Engineer: The target is an antibiotic biosynthesis monooxygenase from Alphaproteobacteria, or possibly one domain of it: MTTFRNAFAGALIAASPVAADVTLINLFEVPPGREAETLEAWGAARTFLSGEPGYIDTTLHRALDPEARYTFINVAHWESAEDFTRAIRRMHAAGVFPQIEGVVINPALYRAMRRDGAE

The starting design is a 71-residue minibinder: MTEEESVERLKNFLRYFMERQPLNPELQELAEDILADEDATAEELHEVLDKIADAYPEKFEEISFDFFFNR

This is the structural model for those sequences.
Amino acid sequence: MTTFRNAFAGALIAASPVAADVTLINLFEVPPGREAETLEAWGAARTFLSGEPGYIDTTLHRALDPEARYTFINVAHWESAEDFTRAIRRMHAAGVFPQIEGVVINPALYRAMRRDGAE
Amino acid sequence: MTEEESVERLKNFLRYFMERQPLNPELQELAEDILADEDATAEELHEVLDKIADAYPEKFEEISFDFFFNR
Repeated sequence: MTTFRNAFAGALIAASPVAADVTLINLFEVPPGREAETLEAWGAARTFLSGEPGYIDTTLHRALDPEARYTFINVAHWESAEDFTRAIRRMHAAGVFPQIEGVVINPALYRAMRRDGAE
Repeated sequence: MTEEESVERLKNFLRYFMERQPLNPELQELAEDILADEDATAEELHEVLDKIADAYPEKFEEISFDFFFNR
């Protein structure tokens, strides 16, 4: 469990800090022949976002099944939803948001709910 | 991307936000002033938007996703 900044300062004290880190999961539907362009766009976005406050890490996954609906799935961690949203705003204003014909993204923010494992 | 293009994109987002979330009087005045400012910089717009995000964090997240990802 990561240490969280506490948003309830008035009713809660240091015993229960909460500043909720978040996970971005982005599902990529990629038409045949658009994989290389998608990876280049992903790399540009990662390069920009990795310099932003609150960025923790990201891992890009490739489907093992060539028939899978989502060719790539990106899993990234941020210190807060606010940090992620600010970073995306800055990235878009800077023109670092390539769109590729036929590629559909489905990003959303999540928070870990249940974990099973030794880590 | 030019400074002018960045400013236009940020002003468009600020207008989009204001249509969906009424601002308190202080932030409303600040937003109206920077929208009317022909010399506003991208950094100044980011600063205004940061203040709005601090005041309305849940709405800022929701509306940002709608504007930047679903449009």

How does it sit?

Analyst: Mostly along one target helix. The binder's first helix meets target Arg89, His92 and Ala93. Its third helix faces target Arg86, Arg89 and Arg90, which form salt bridges with binder Asp50. Its fourth lays phenylalanines on a hydrophobic patch around target Phe84 and Ile88. Structures and effects on binding alike are computed here, not measured.

Engineer: What does the swap H46F do?

Analyst: His46, in the binder's third helix, hydrogen-bonds to target Arg89 and rests against it and Arg90. The swap is predicted to be damaging. No reliable bound arrangement emerges, perhaps because a phenyl ring cannot supply that hydrogen bond.

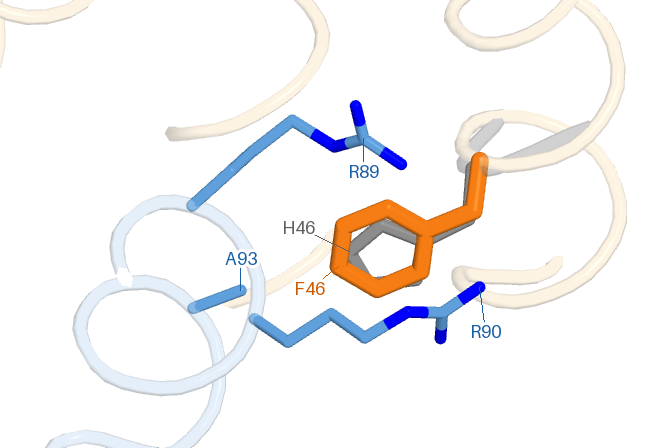
H46F overlaid on the earlier pose, with the old side chain gray, the new one orange and target Arg89, Arg90 and Ala93 blue. Throughout, dashed lines are the polar contacts of just the one model drawn; the text counts only contacts that most of the models share.

Engineer: And H46E together with D54E?

Analyst: Besides that histidine, this changes binder Asp54, which lies near the like charge of target Glu82. The mutant is a predicted loss, with no dependable pose. Glutamate probably preserves the repulsion at 54, though either swap could be responsible.

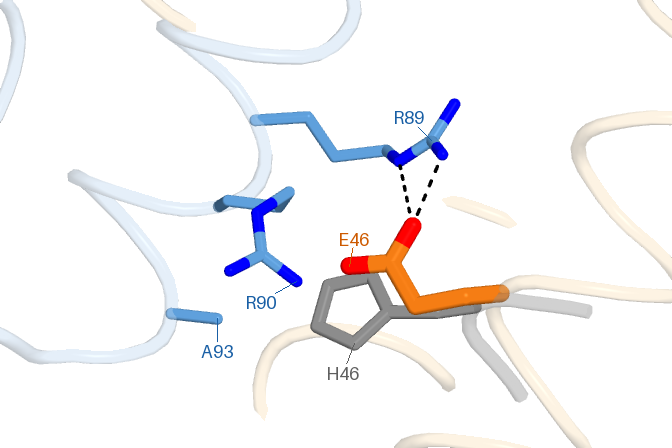
H46E beside target Arg89, Arg90 and Ala93.

Engineer: What about F69V, in the fourth helix?

Analyst: Phe69 covers target Phe84, Ile88, Phe97 and Pro107. Valine is predicted to be damaging, and the binder's placement becomes uncertain. It is hydrophobic too, but likely too short to span this patch.

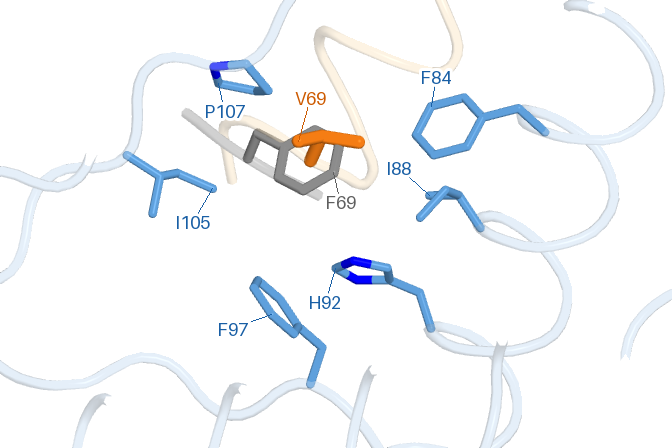
F69V among target Phe84, Ile88, Phe97 and Pro107.

Engineer: And F65M, one turn away?

Analyst: Phe65 touches target Phe84, Ala108 and Leu109. Methionine brings a large predicted gain, making this the best design so far. It touches the same residues, so the contacts don't explain the gain; a flexible chain may simply fit better than a rigid ring.

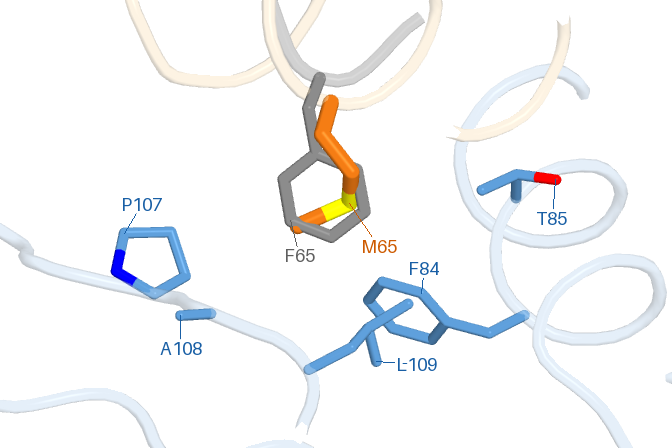
F65M against target Phe84, Ala108 and Leu109.

Engineer: With Met65 kept, what does A53Q do?

Analyst: Ala53, in the third helix, only grazes target Glu82. Glutamine is predicted to be advantageous and is carried forward. It hydrogen-bonds to target Thr85 and the backbone of Glu82, so its reach and amide group probably account for the gain. Binder Glu61 also meets Thr85, and binder Asp54 no longer sits close to Glu82.

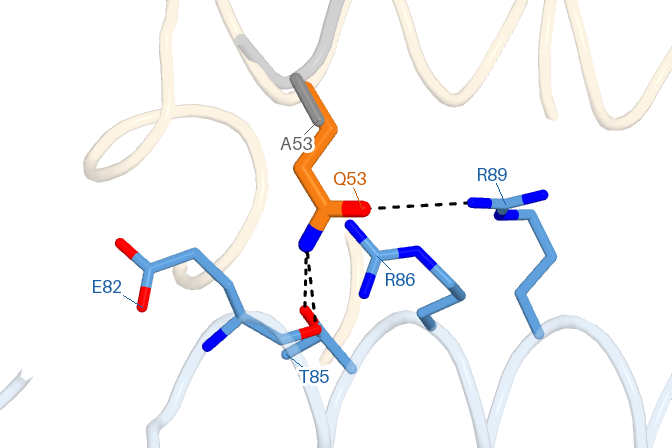
A53Q with target Glu82 and Thr85.

Engineer: How about E61I with S64E?

Analyst: Both fourth-helix residues lie against target Thr85, and Glu61 also reaches target Leu109. The predicted loss is large. Ile61 keeps those partners and Glu64 adds target Ile88 and Arg89, but binder Phe68 loses Ile88, Phe13 loses Arg89 and Arg9 stops resting on target His92. The longer glutamate may crowd the interface, though its effect isn't isolated.

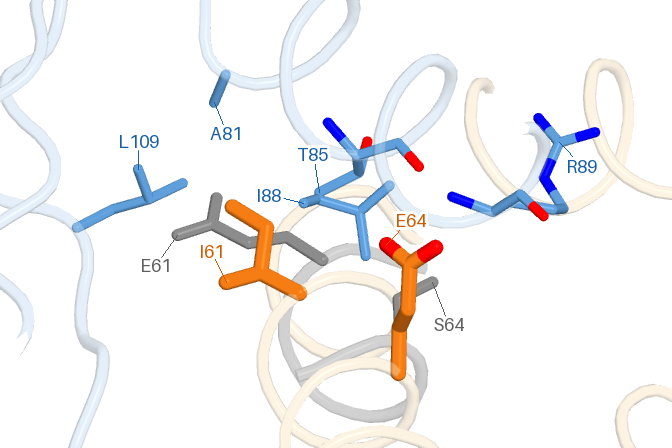
E61I and S64E near target Thr85, Ile88, Arg89 and Leu109.

Engineer: What happens with L49P?

Analyst: Leu49 leans on target Arg89 from the third helix. Proline is predicted to be severely damaging. That contact survives, while binder Phe60 replaces Ser64 against target Thr85. Proline lacks a backbone amide hydrogen and likely distorts the helix.

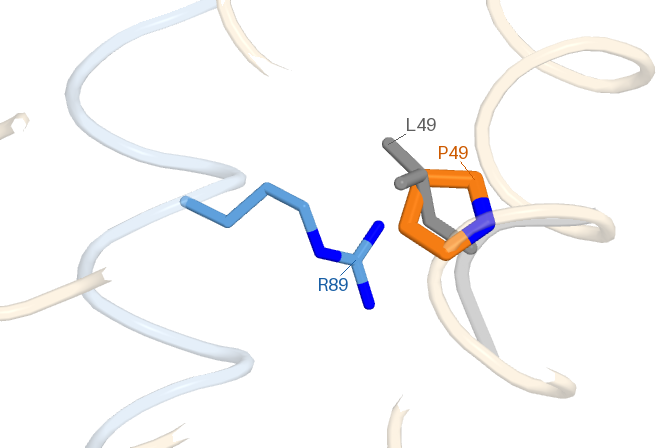
L49P beside target Arg89.

Engineer: And L49Y with Q53E?

Analyst: These replace the leucine on target Arg89 and the glutamine bonded to target Glu82 and Thr85. A large predicted loss follows, without a trustworthy pose. Glutamate may be repelled by Glu82, tyrosine may be too bulky, or both.

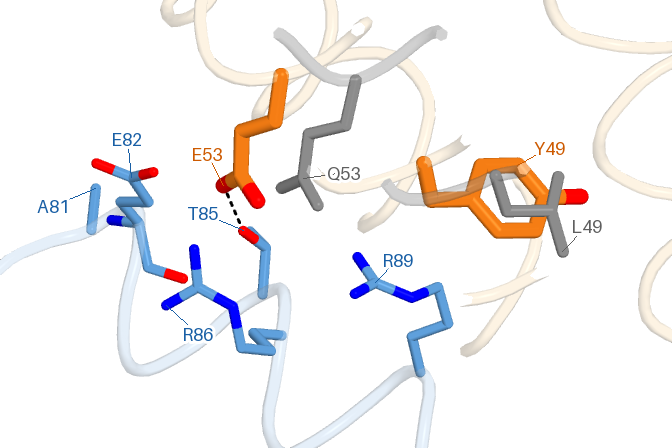
Q53E and L49Y with target Glu82, Thr85 and Arg89.

Engineer: What about R9L with F60Y?

Analyst: Arg9, in the first helix, hydrogen-bonds to the backbone of target His92 and touches His92 and Ala93. Phe60, in the fourth, just brushes target Thr85 and Arg89. The pair is predicted to be highly advantageous, and both join the best design so far. Leu9 rests on His92, while Tyr60 lies on Thr85 and hydrogen-bonds to Arg89. Binder Met65 trades target Pro107 for Thr85, which binder Glu61 and Ser64 largely leave. The new hydroxyl may help, as may shedding positive charge near an arginine-rich helix, but the credit can't be divided.

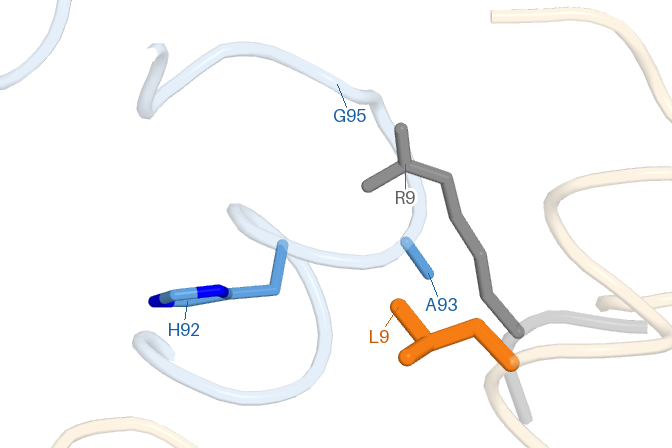
R9L near target His92, Ala93 and Gly95.

Engineer: On that design, what does L10D do?

Analyst: Leu10, in the first helix, sits against target Arg89 and Ala93. Aspartate is predicted to be very damaging, leaving no well-defined complex. Despite the nearby positive charge, this spot probably needs nonpolar packing, and burying a carboxylate is costly.

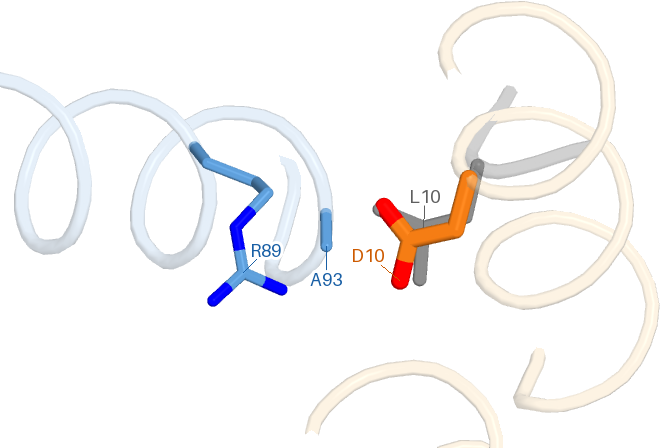
L10D beside target Arg89 and Ala93.

Engineer: And D50N?

Analyst: Asp50 now forms salt bridges with target Arg86 and Arg89. Asparagine is predicted to be tolerated, with essentially no change, so aspartate stays. The salt bridges go, but a hydrogen bond to Arg89 may compensate, suggesting the charge itself is dispensable.

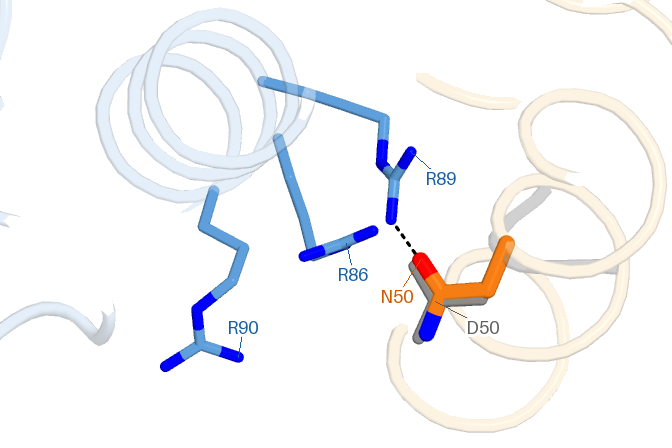
D50N facing target Arg86, Arg89 and Arg90.

Engineer: What about F13W with D50R?

Analyst: Phe13 touches target Arg89 from the first helix, and Asp50 pairs with that same arginine and Arg86. This mutant shows a large predicted loss and cannot be placed reliably. Another arginine there probably brings repulsion, though the larger tryptophan could also interfere.

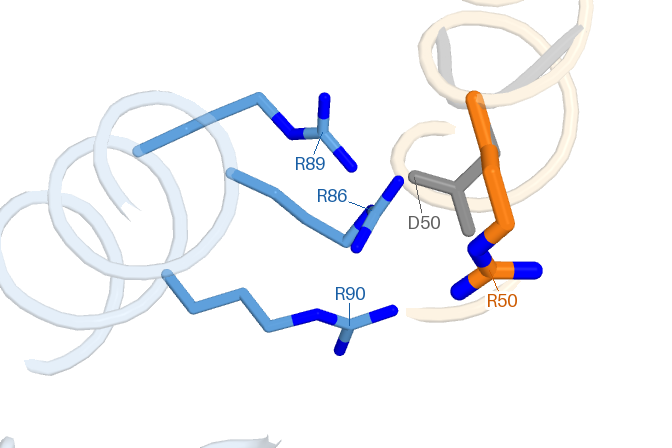
D50R overlaid on the earlier pose, with target Arg86, Arg89 and Arg90.

Engineer: How does F69E fare?

Analyst: In the best design so far, Phe69 contacts target Phe84, Ile88, Ile105 and Pro107. Glutamate is predicted to be damaging. Only the Pro107 contact remains. Taken with the valine mutant, this suggests the patch needs both size and hydrophobicity.

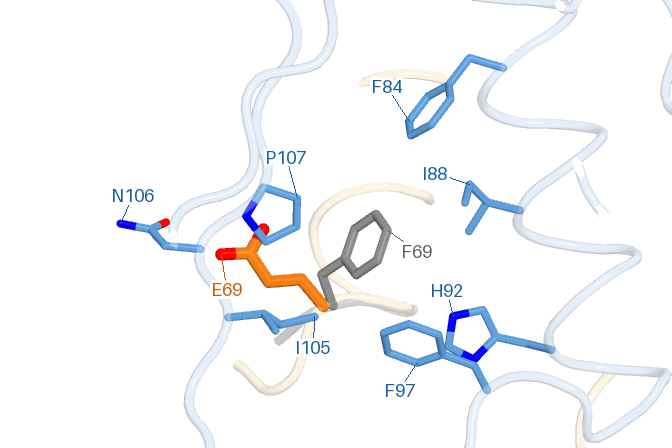
F69E among target Phe84, Ile88, Ile105 and Pro107.

Engineer: And L9N with L49D?

Analyst: Leu9 rests on target His92, and Leu49 on target Arg89. The result is a predicted loss. Both replacements keep their partners, but binder Met1 and Ser6 lose packing against target Ala93, and Phe13 against Arg89. Small polar side chains may support the neighbouring packing less well, with neither swap singled out.

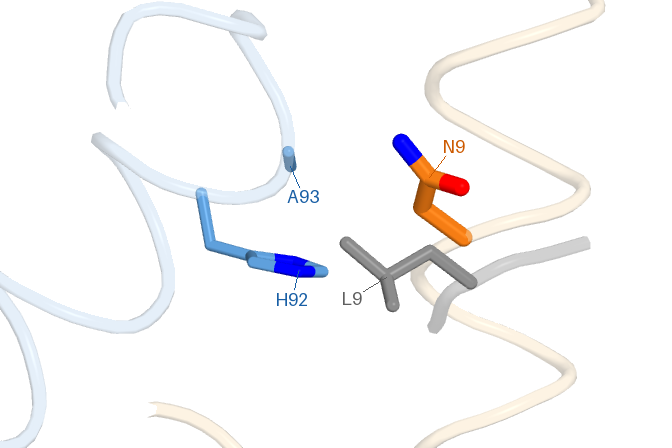
L9N near target His92 and Ala93.

Engineer: What about D50Y with S64Q?

Analyst: Asp50 holds its salt bridges to the target arginines, while Ser64 hardly reaches target Thr85. Together the swaps are predicted to be strongly damaging, and no convincing pose appears. Both add bulk, so crowding at either site is plausible.

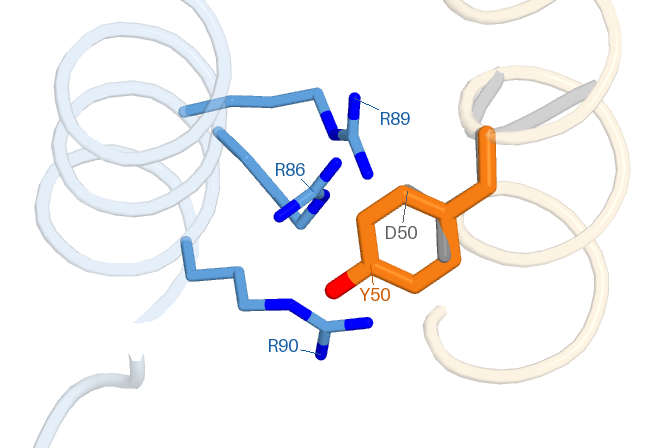
D50Y overlaid on the earlier pose, with target Arg86, Arg89 and Arg90.

Engineer: What does S6Y do?

Analyst: Ser6, in the first helix, nestles against target Ala93 and hydrogen-bonds to its backbone. Tyrosine gives a large predicted loss, with the binding arrangement unresolved. The helices likely approach too closely here for a ring.

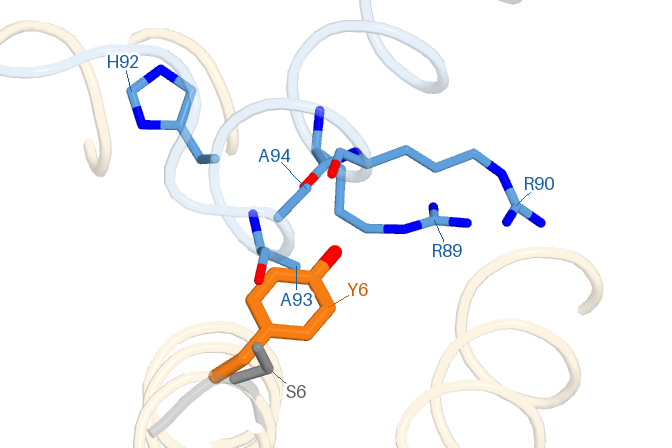
S6Y overlaid on the earlier pose, near target His92, Ala93 and Ala94.

Engineer: And Q53G?

Analyst: Gln53 hydrogen-bonds to target Thr85 and the Glu82 backbone. Glycine is predicted to be damaging. It makes no lasting target contact, although binder Ser64 returns to Thr85. Losing those bonds is the likely cause, and glycine may also loosen the helix.

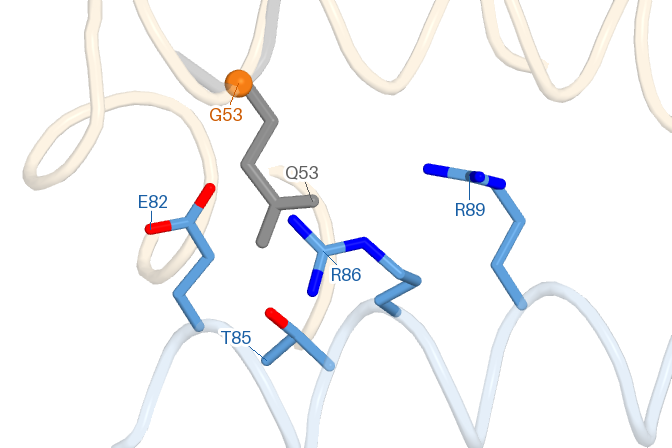
Q53G with target Glu82 and Thr85.

Engineer: How about H46Y with E61T?

Analyst: His46 hydrogen-bonds to target Arg89 and lies against it and Arg90; Glu61 touches target Leu109. A large loss is predicted. Tyr46 touches both arginines and target Ala93 but makes no hydrogen bond, Thr61 shifts to target Ala81 and Thr85, and binder Phe13 leaves Arg89. Lost hydrogen bonding would fit the other His46 mutants, though Thr61 may contribute.

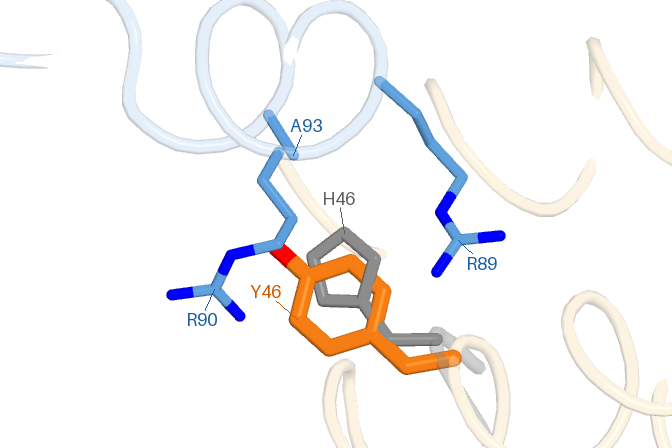
H46Y beside target Arg89, Arg90 and Ala93.

Engineer: And Q53E with F68E?

Analyst: Gln53 bonds to target Glu82 and Thr85, and fourth-helix Phe68 lies across target Ile88, Arg89 and His92. This mutant is predicted to be heavily damaging, with no credible placement. It puts an acid near Glu82 and removes a broad hydrophobic contact; either might explain the loss.

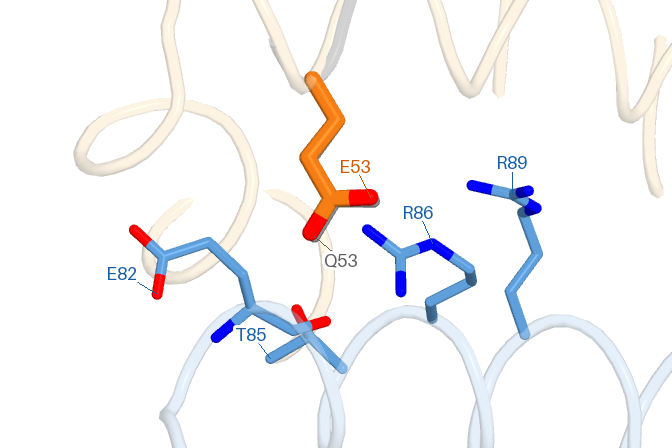
Q53E overlaid on the earlier pose, with target Glu82, Thr85, Arg86 and Arg89.

Engineer: Which design is best overall?

Analyst: The one carrying F65M, A53Q, R9L and F60Y, a large predicted gain over the start with a confidently modelled interface: MTEEESVELLKNFLRYFMERQPLNPELQELAEDILADEDATAEELHEVLDKIQDAYPEKYEEISMDFFFNR

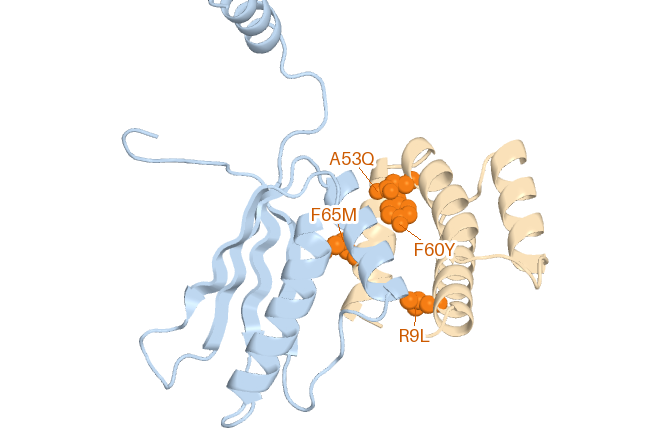
The whole complex, with the target pale blue, the binder pale orange and the side chains changed by R9L, A53Q, F60Y and F65M as orange spheres.

Engineer: So what does this target want from a binder?

Analyst: The predictions favor surrounding target Arg89, with polar partners at binder His46, Asp50 and Tyr60 and nonpolar packing from Leu10, Phe13 and Leu49. Asparagine serves about equally at 50. On the patch around target Phe84 and Ile88, they favor flexible methionine at binder position 65 and a large hydrophobic ring at 69, and probably at 68. They also favor glutamine at 53 to reach target Glu82 and Thr85, and a small residue such as serine at 6 against target Ala93. Binder Leu9 and Tyr60 are supported as a pair.

They disfavor proline at binder position 49, bulk at 6, acids at 10 or 69, shrinking Phe69 and replacing His46. Glutamate at 53 and arginine or tyrosine at 50 also look unfavorable, though that evidence comes only from paired swaps.